# Side-chain changes in a nanobody designed against ribosomal silencing factor RsfS

The starting design is a nanobody (VHH) that sits against strands, loops and helical residues of ribosomal silencing factor RsfS from Planctomycetaceae.

Target sequence: MTNATQTRVSKTDGQVTAIRSEAVVQRALENACRIANVCDEYRGLDTVVLDLTQVTPLFDYFVVTTGKSRRQLHAIADHSDDAMRDVGSQRRSTSGYETEWVCQDYGDVVLHVFSPDARNLYDLENLWADAPRVDWQAAVNNA

Starting nanobody: DVQLQASGGGSVQAGGSLRLSCVASQNISSINLIGWYRQVPGSQRERVALIINRLNNYAGSVEGRFTISRDNAKNSIYLQMNNLKPEDSAVYYCRAFSGREYWGQGTQVTVSS

Co-folded model of the target and the binder:
């Protein structure tokens, strides 16, 4: 028996249609943990994975981390992109690469790499304080 | 520099609707954060609705009543405000982060009982 998929479609016609299957969301979870592992490998601080699967049909996960220098922000972003490319996930966009807040959007997962000051200022975790956090370190340790 | 021009404010009775617009002077397709804040005299600006990486975030007081959207071709964001209440009366400001913060000049919304 298949589980019901989470459904998000316009309500203007009175119908709700499944947008993402459980298999697609599970692959997104694996990718989020993959990116979080790269953040850890490149010494990103306070890496958090936010579970947005119950918040929106557009994204499944945000990965948020902190780098102490422009060079570290770029290393985290660039090596995360390499890891995602290796599993066939194409980057849809990058924004803020030359700033204190780098965003890399892969469709299902978005990586946010902040300087310490930018992380505190924009406080994305508080904007979605009620979103569950993923225990991504358990996934890394089981490898 | 990014210049932001807000418009669409006005007076409306409770239960009514308004649509705010904010036009940017430059391309907004790659902006990390863009959205709306509001301010009542004597108070700090408060978040109303934001778009972060295509994900919308709403203040609890407006969720279900307000809808933020973006039209990249027109370099514009919008705030559709339905079922307006007197406590929604404020000056509404658009905000964007594009390497640094930018604020629009604001547009007044007044909701009467």
């Amino acid at each position: 028996m298949t589980n019901a998929t989470q459904t998000r479609v316009s309500k203007t016609d009175g119908q709700v249609t499944a947008i993402r299957s459980e298999a697609v969301v599970q692959r997104a979870l694996e990718n989020a943990c993959r990116i979080a592992n790269v953040c850890d490998e490149y010494r990103g601080l306070d890496t958090v994975v936010l579970d947005l699967t119950q918040v929106t049909p557009l994204f499944d996960y945000f990965v948020v981390t902190t780098g102490k220098s422009r060079r570290q922000l770029h290393a985290i972003a660039d090596h995360s992109d390499d890891a995602m490319r290796d599993v066939g996930s194409q980057r849809r966009s990058t924004s803020g690469y030359e700033t204190e807040w780098v965003c890399q959007d892969y469709g299902d997962v978005v990586l946010h790499v902040f300087s310490p000051d930018a992380r505190n200022l924009y406080d994305l975790e508080n904007l979605w304080a009620d979103a569950p956090r993923v225990d991504w370190q358990a996934a890394v340790n089981n490898a | 520099d990014v210049q932001l021009q807000a418009s669409g404010g006005g007076s409306v009775q409770a239960g009514g609707s308004l649509r705010l617009s904010c036009v940017a002077s430059q391309n907004i397709s790659s902006i990390n954060l863009i959205g709306w804040y509001r301010q009542v005299p004597g108070s700090q600006r408060e978040r109303v609705a934001l778009i972060i990486n295509r994900l919308n975030n709403y203040a609890g007081s407006v969720e279900g009543r307000f809808t933020i959207s973006r039209d990249n071709a027109k370099n514009s964001i919008y705030l559709q405000m339905n079922n307006l209440k007197p406590e929604d009366s404020a000056v509404y400001y658009c905000r964007a982060f594009s390497g640094r913060e930018y604020w629009g000049q604001g547009t007044q919304v007044t909701v009467s009982s």

Numbering is sequential along each chain and follows no antibody scheme. All structures and binding effects here are computed estimates that await experimental confirmation.

The binder's CDR1 residues Asn32 and Leu33 and CDR3 residue Phe97 gather around target Trp101. In CDR2, Leu50, Ile52, Leu55 and Asn57 cover a hydrophobic target surface that includes Phe59, Leu124, Leu127 and Trp128, while Arg54 forms a salt bridge with target Asp105. Each round modifies the best design so far, called the reference.

## Round 1: I52V and N57D

For the I52V/N57D variant, predicted affinity falls sharply relative to the reference. Binder Ile52 originally touches target Trp101, Leu124 and Trp128, while binder Asn57 hydrogen-bonds to the target's Leu127 backbone. The variant has no reliable pose, and this round cannot separate the two CDR2 changes. Neither is kept.

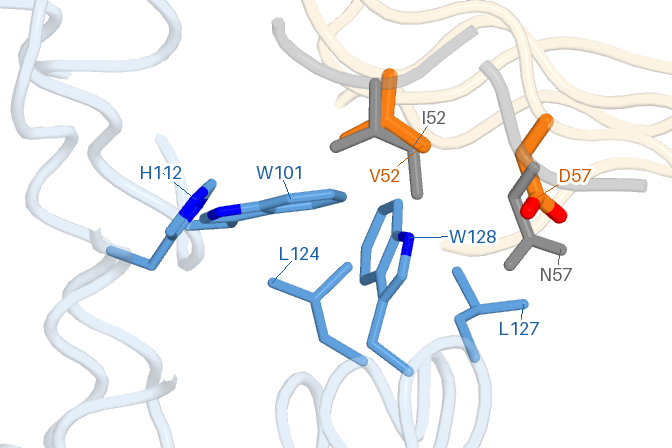
I52V and N57D near target Trp101, Leu127 and Trp128, with old side chains gray, new ones orange and target residues blue. Throughout, dashed lines are the polar contacts of just the one model drawn; a bond that most other predictions lack is treated as absent in the text.

## Round 2: L50T and N56D

Against the reference, L50T with N56D is predicted to give a far poorer binder. In CDR2, Leu50 rests on target Leu127, whereas Asn56 makes no consistent contact. The variant cannot be placed with confidence. Reduced hydrophobic cover, the added charge or both could be responsible.

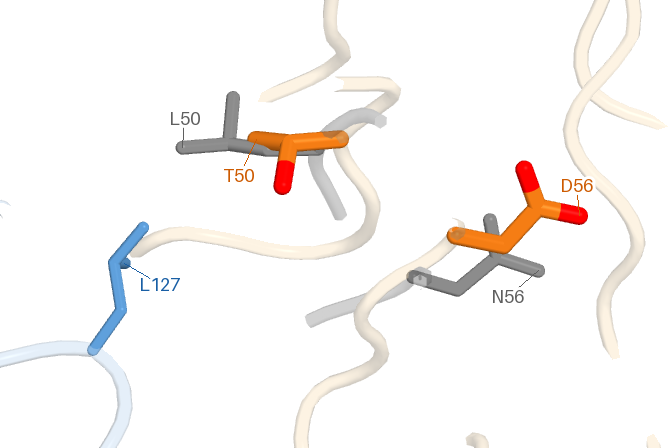
L50T and N56D, shown with target Leu127.

## Round 3: I52V

For I52V alone, the computed verdict is an improved binder, and it becomes the reference. Valine is one carbon smaller but still meets target Trp101, Leu124 and Trp128, so the contacts do not explain the gain. The result points to N57D as the likely liability in round 1.

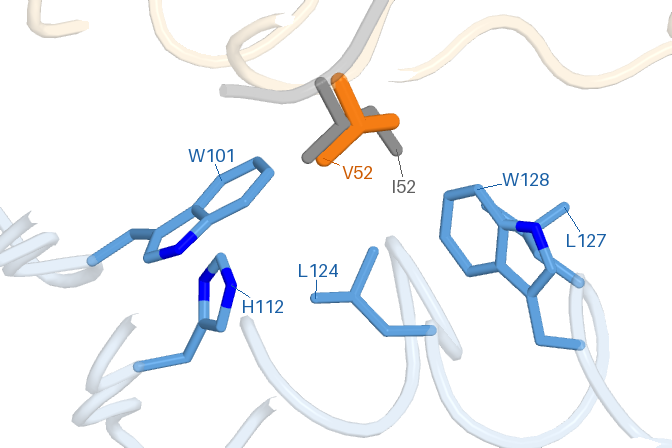
I52V beside target Trp101, Leu124 and Trp128.

## Round 4: F97Y

F97Y pushes predicted binding upward and is carried forward. Both rings at this CDR3 position lie against target Trp101 and Tyr122. Tyrosine preserves the aromatic packing and adds a hydroxyl that may suit nearby polar groups, although no new hydrogen bond appears in this model.

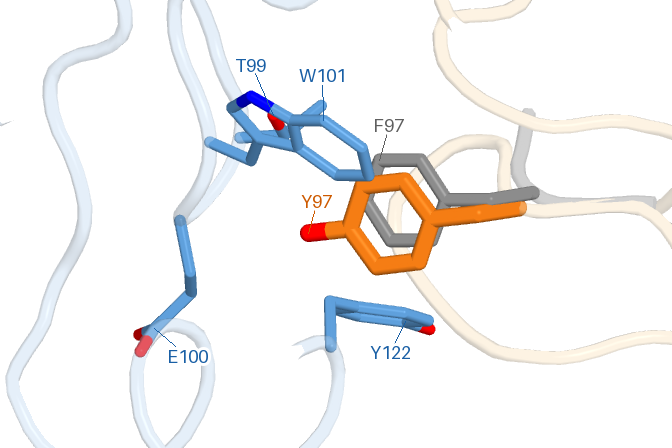
F97Y with target Thr99, Glu100, Trp101 and Tyr122.

## Round 5: N32Y

With N32Y, modelled affinity drops far below that of the reference. In CDR1, Asn32 hydrogen-bonds to target Ser95 and the Trp101 backbone. Tyrosine keeps the backbone bond and contacts target Ser95, Trp101 and Cys103, but gives up the bond to Ser95. In this background, the extra packing apparently does not compensate.

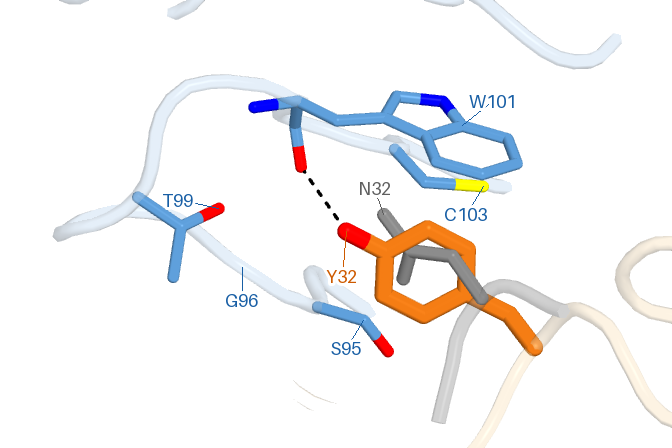
N32Y beside target Ser95, Trp101 and Cys103.

## Round 6: V52P

V52P is predicted to leave the nanobody a much weaker binder than the reference. Binder Val52 nestles among target Trp101, Leu124 and Trp128, whereas the proline variant finds no dependable binding mode. Proline restricts the backbone and lacks an amide hydrogen, which may distort CDR2.

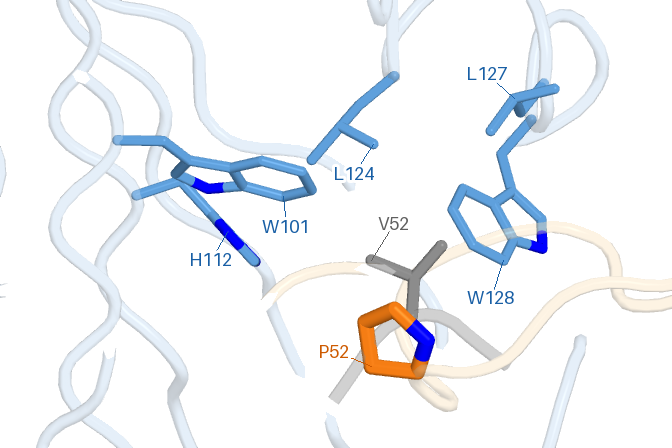
V52P laid onto the earlier design's pose, near target Trp101, Leu124 and Trp128.

## Round 7: L55R

The computed verdict on L55R is a severely impaired binder. Leu55 in CDR2 contacts target Thr56, Phe59, Phe62 and Trp128, and no convincing complex emerges with arginine. This largely aromatic patch probably accommodates a long, charged side chain poorly.

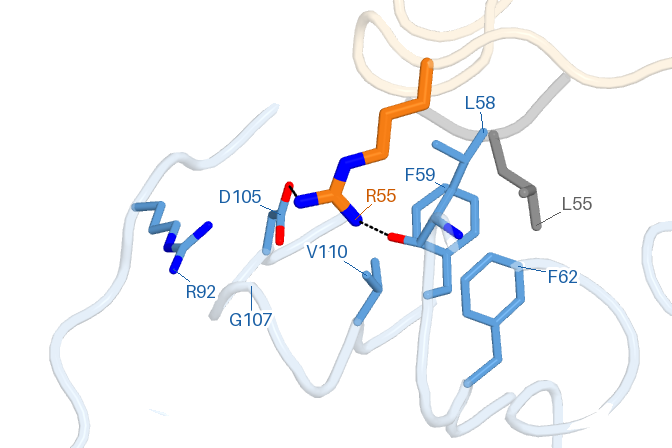
L55R with target Phe59, Phe62, Arg92 and Asp105.

## Round 8: L33S

L33S drives expected binding steeply downward. Leu33 in CDR1 leans on target Trp101 and Tyr122, while the serine variant's placement is uncertain. A small polar side chain plausibly leaves these two rings without enough hydrophobic surface to pack against.

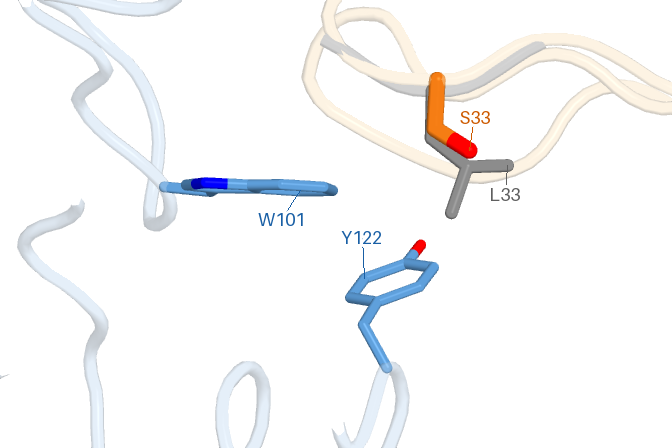
L33S near target Trp101 and Tyr122.

## Round 9: N56W

For the N56W variant, predicted affinity falls relative to the reference. Binder Asn56 only grazes target Trp128, and tryptophan instead reaches target Leu58. The contacts do not account for the decline, but they show that an added hydrophobic contact need not improve a design.

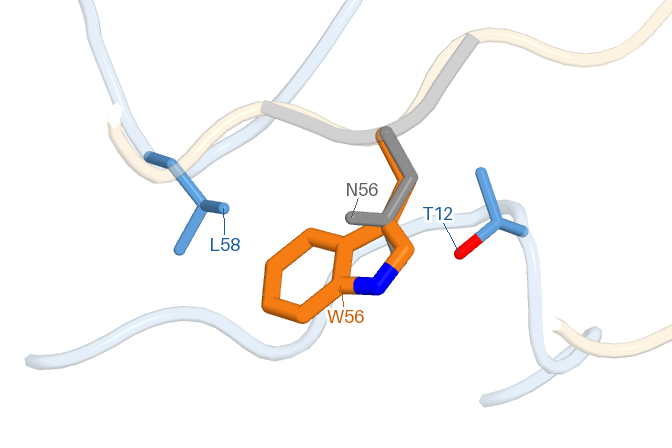
N56W with target Thr12 and Leu58.

## Round 10: N53V and N57S

Together, N53V and N57S are predicted to make a poorer binder than the reference. Binder Asn53 touches target Cys103 and hydrogen-bonds to Asp105, whereas valine only brushes that area. Binder Ser57 retains contact with target Trp128 but loses the packing and backbone bond to Leu127. Binder Asn32 gains contact with target Cys103. Either change could explain the decline, and the pair is dropped.

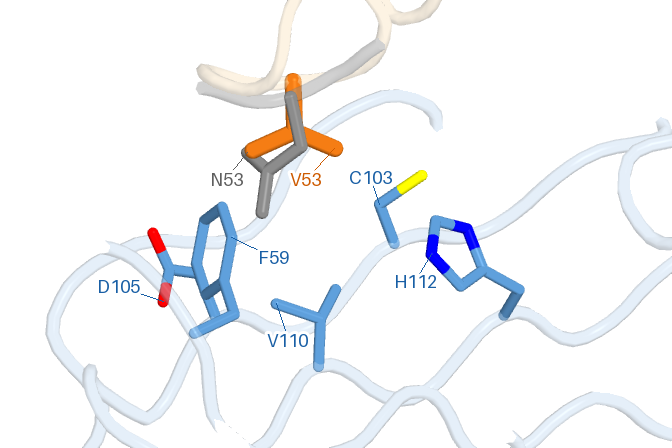
N53V near target Phe59, Cys103 and Asp105.

## Round 11: N32M and R54K

The N32M/R54K variant is computed to be a greatly impaired binder. Binder Met32 touches target Ser95, Gly96 and Trp101 but makes neither of asparagine's hydrogen bonds. Binder Lys54 stays positive yet loses arginine's salt bridge to target Asp105 and its packing against Phe59, merely skimming Leu58. Binder Val52 also loses target Leu124. The missing polar links probably matter, though neither change is isolated.

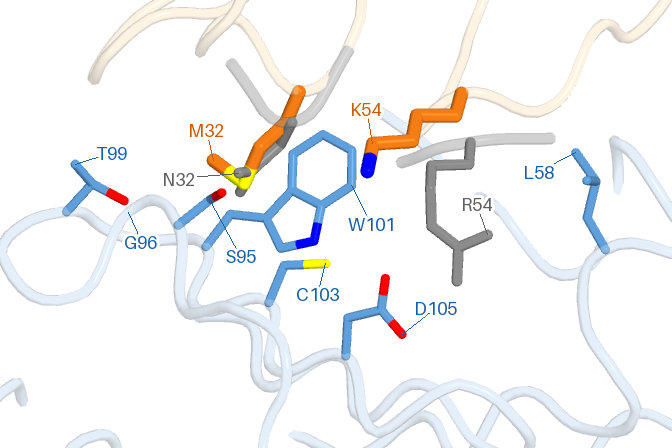
N32M and R54K with target Leu58, Ser95, Trp101 and Asp105.

## Round 12: N53V

On its own, N53V moves predicted binding upward and joins I52V and F97Y in the reference. This CDR2 position trades its contact with target Cys103 and hydrogen bond to Asp105 for packing against Phe59. A compact nonpolar group may suit this spot better, and N57S now looks like the cause of the loss in round 10.

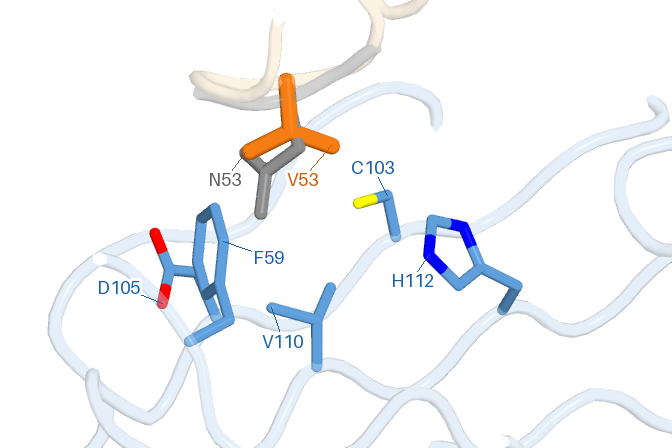
N53V beside target Phe59, Cys103, Asp105 and Val110.

## Round 13: L50I

With L50I, modelled affinity stays about level, so the reference stands. Either isomer at binder position 50 contacts target Leu127. Elsewhere, target Tyr122 gains a hydrogen bond from binder Glu101 and loses contact with binder Arg95. The position seems tolerant of this difference in branching.

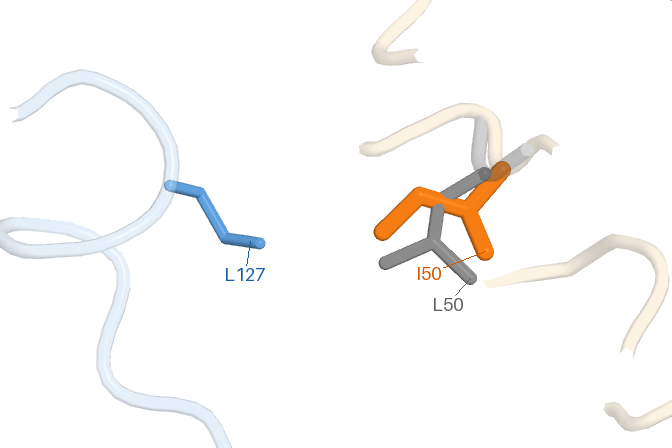
L50I beside target Leu127.

## Round 14: L33W

Against the reference, L33W is expected to give a weaker binder. Like leucine, tryptophan contacts target Trp101 and Tyr122. However, binder Asn32 loses its bond to the target's Trp101 backbone, and binder Val52 parts from target Trp101 and Leu124. The bulky indole may displace its neighbors.

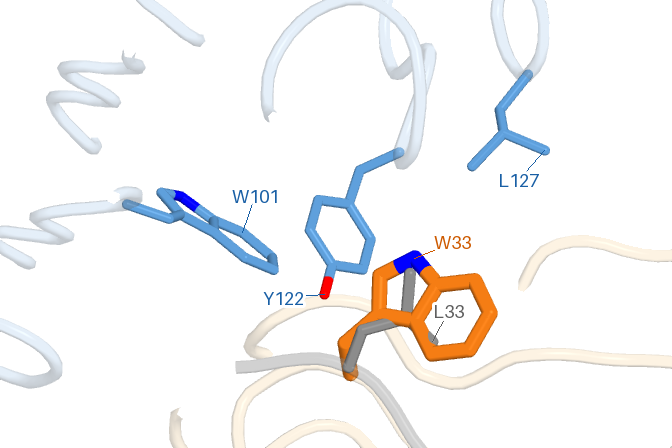
L33W with target Trp101, Tyr122 and Leu127.

## Round 15: N57M

For N57M, the prediction is a badly impaired binder. Binder Asn57 bonds to the target's Leu127 backbone and lies against Leu127 and Trp128, while the methionine variant yields no trustworthy pose. Together with the aspartate and serine variants, this suggests a need for a hydrogen-bond donor with asparagine's reach.

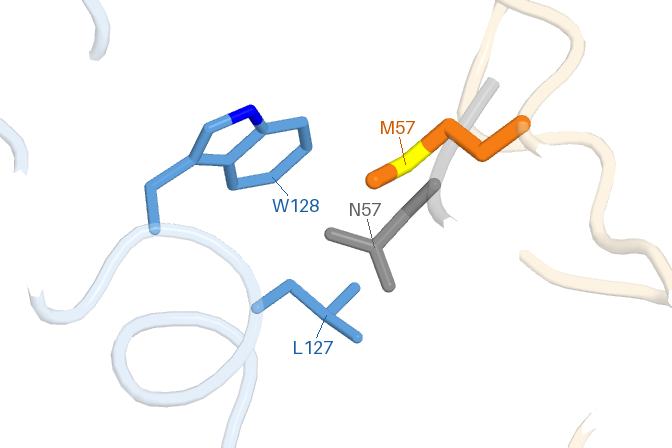
N57M near target Leu127 and Trp128.

## Round 16: E101A

E101A pushes computed binding downward. In the binder's CDR3, Glu101 lightly touches target Leu121 and Tyr122, and alanine keeps only a faint contact with the latter. Binder Leu33 also loses target Tyr122, so the glutamate may support the interface indirectly.

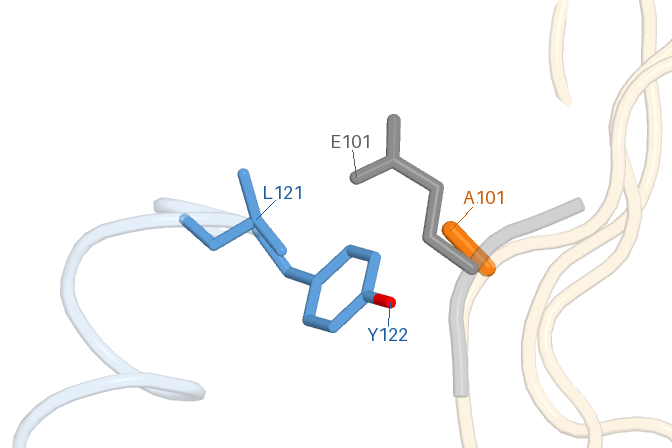
E101A near target Leu121 and Tyr122.

## Round 17: N32Y and L33F

For the N32Y/L33F variant, predicted affinity rises above that of the reference, and both changes are kept. Binder Tyr32 again exchanges the hydrogen bond to target Ser95 for packing against Ser95 and Cys103, while holding its contacts with Trp101. Binder Phe33, like leucine, meets target Trp101 and Tyr122. In CDR2, Val52 trades target Trp101 for Phe62, Val53 gains target Val110, and Arg54 bonds to the target's Gly107 backbone.

The contrast with round 5 suggests that tyrosine's value depends on its neighbors. L33F is untested alone and the reference now also carries Val53, so no single change can take the credit.

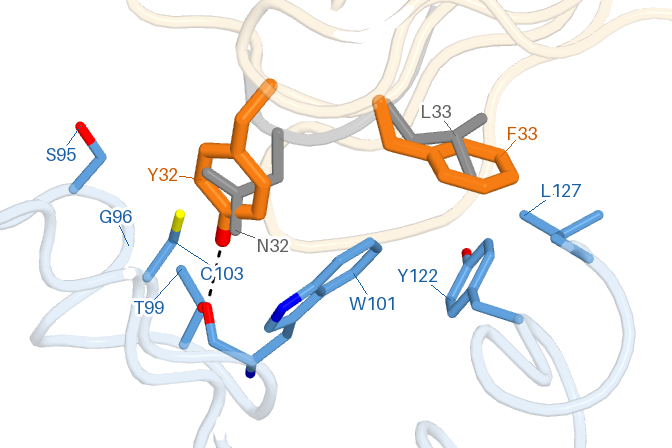
N32Y and L33F with target Ser95, Trp101, Cys103 and Tyr122.

## The final design

The best design overall comes from round 17 and carries N32Y, L33F, I52V, N53V and F97Y. It is predicted to bind far better than the start, with a confidently modelled interface.

Final nanobody: DVQLQASGGGSVQAGGSLRLSCVASQNISSIYFIGWYRQVPGSQRERVALIVVRLNNYAGSVEGRFTISRDNAKNSIYLQMNNLKPEDSAVYYCRAYSGREYWGQGTQVTVSS

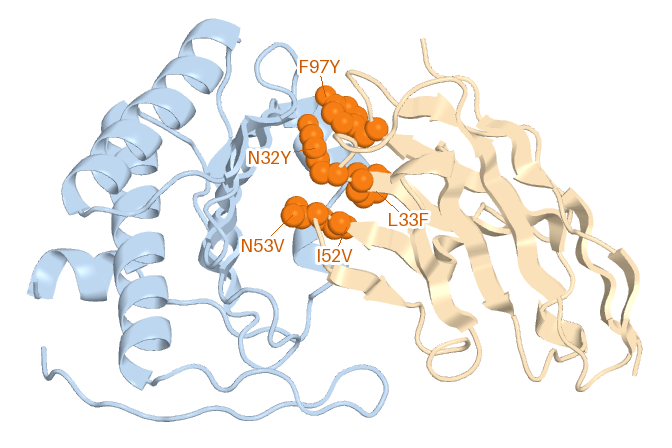
The final complex, with the target pale blue, the binder pale orange and side chains that differ from the start as orange spheres.

## What RsfS wants from a binder

Around target Trp101 and Tyr122, the predictions favor aromatic binder residues: Tyr32 paired with Phe33, and Tyr97, which in the final model also hydrogen-bonds to target Thr99 and the Glu100 and Trp101 backbone. Across target Phe59, Phe62, Leu124, Leu127 and Trp128, they favor aliphatic CDR2 residues: leucine or isoleucine at 50, valine at 52 and 53, and leucine at 55. Two polar links appear worth preserving, from binder Asn57 to the target's Leu127 backbone and, less certainly, from binder Arg54 to target Asp105.

On the binder, the predictions disfavor serine or tryptophan at 33, proline at 52, arginine at 55, tryptophan at 56, alanine at 101 and every tested replacement of Asn57. Where Leu33 is retained, they favor leaving Asn32 in place.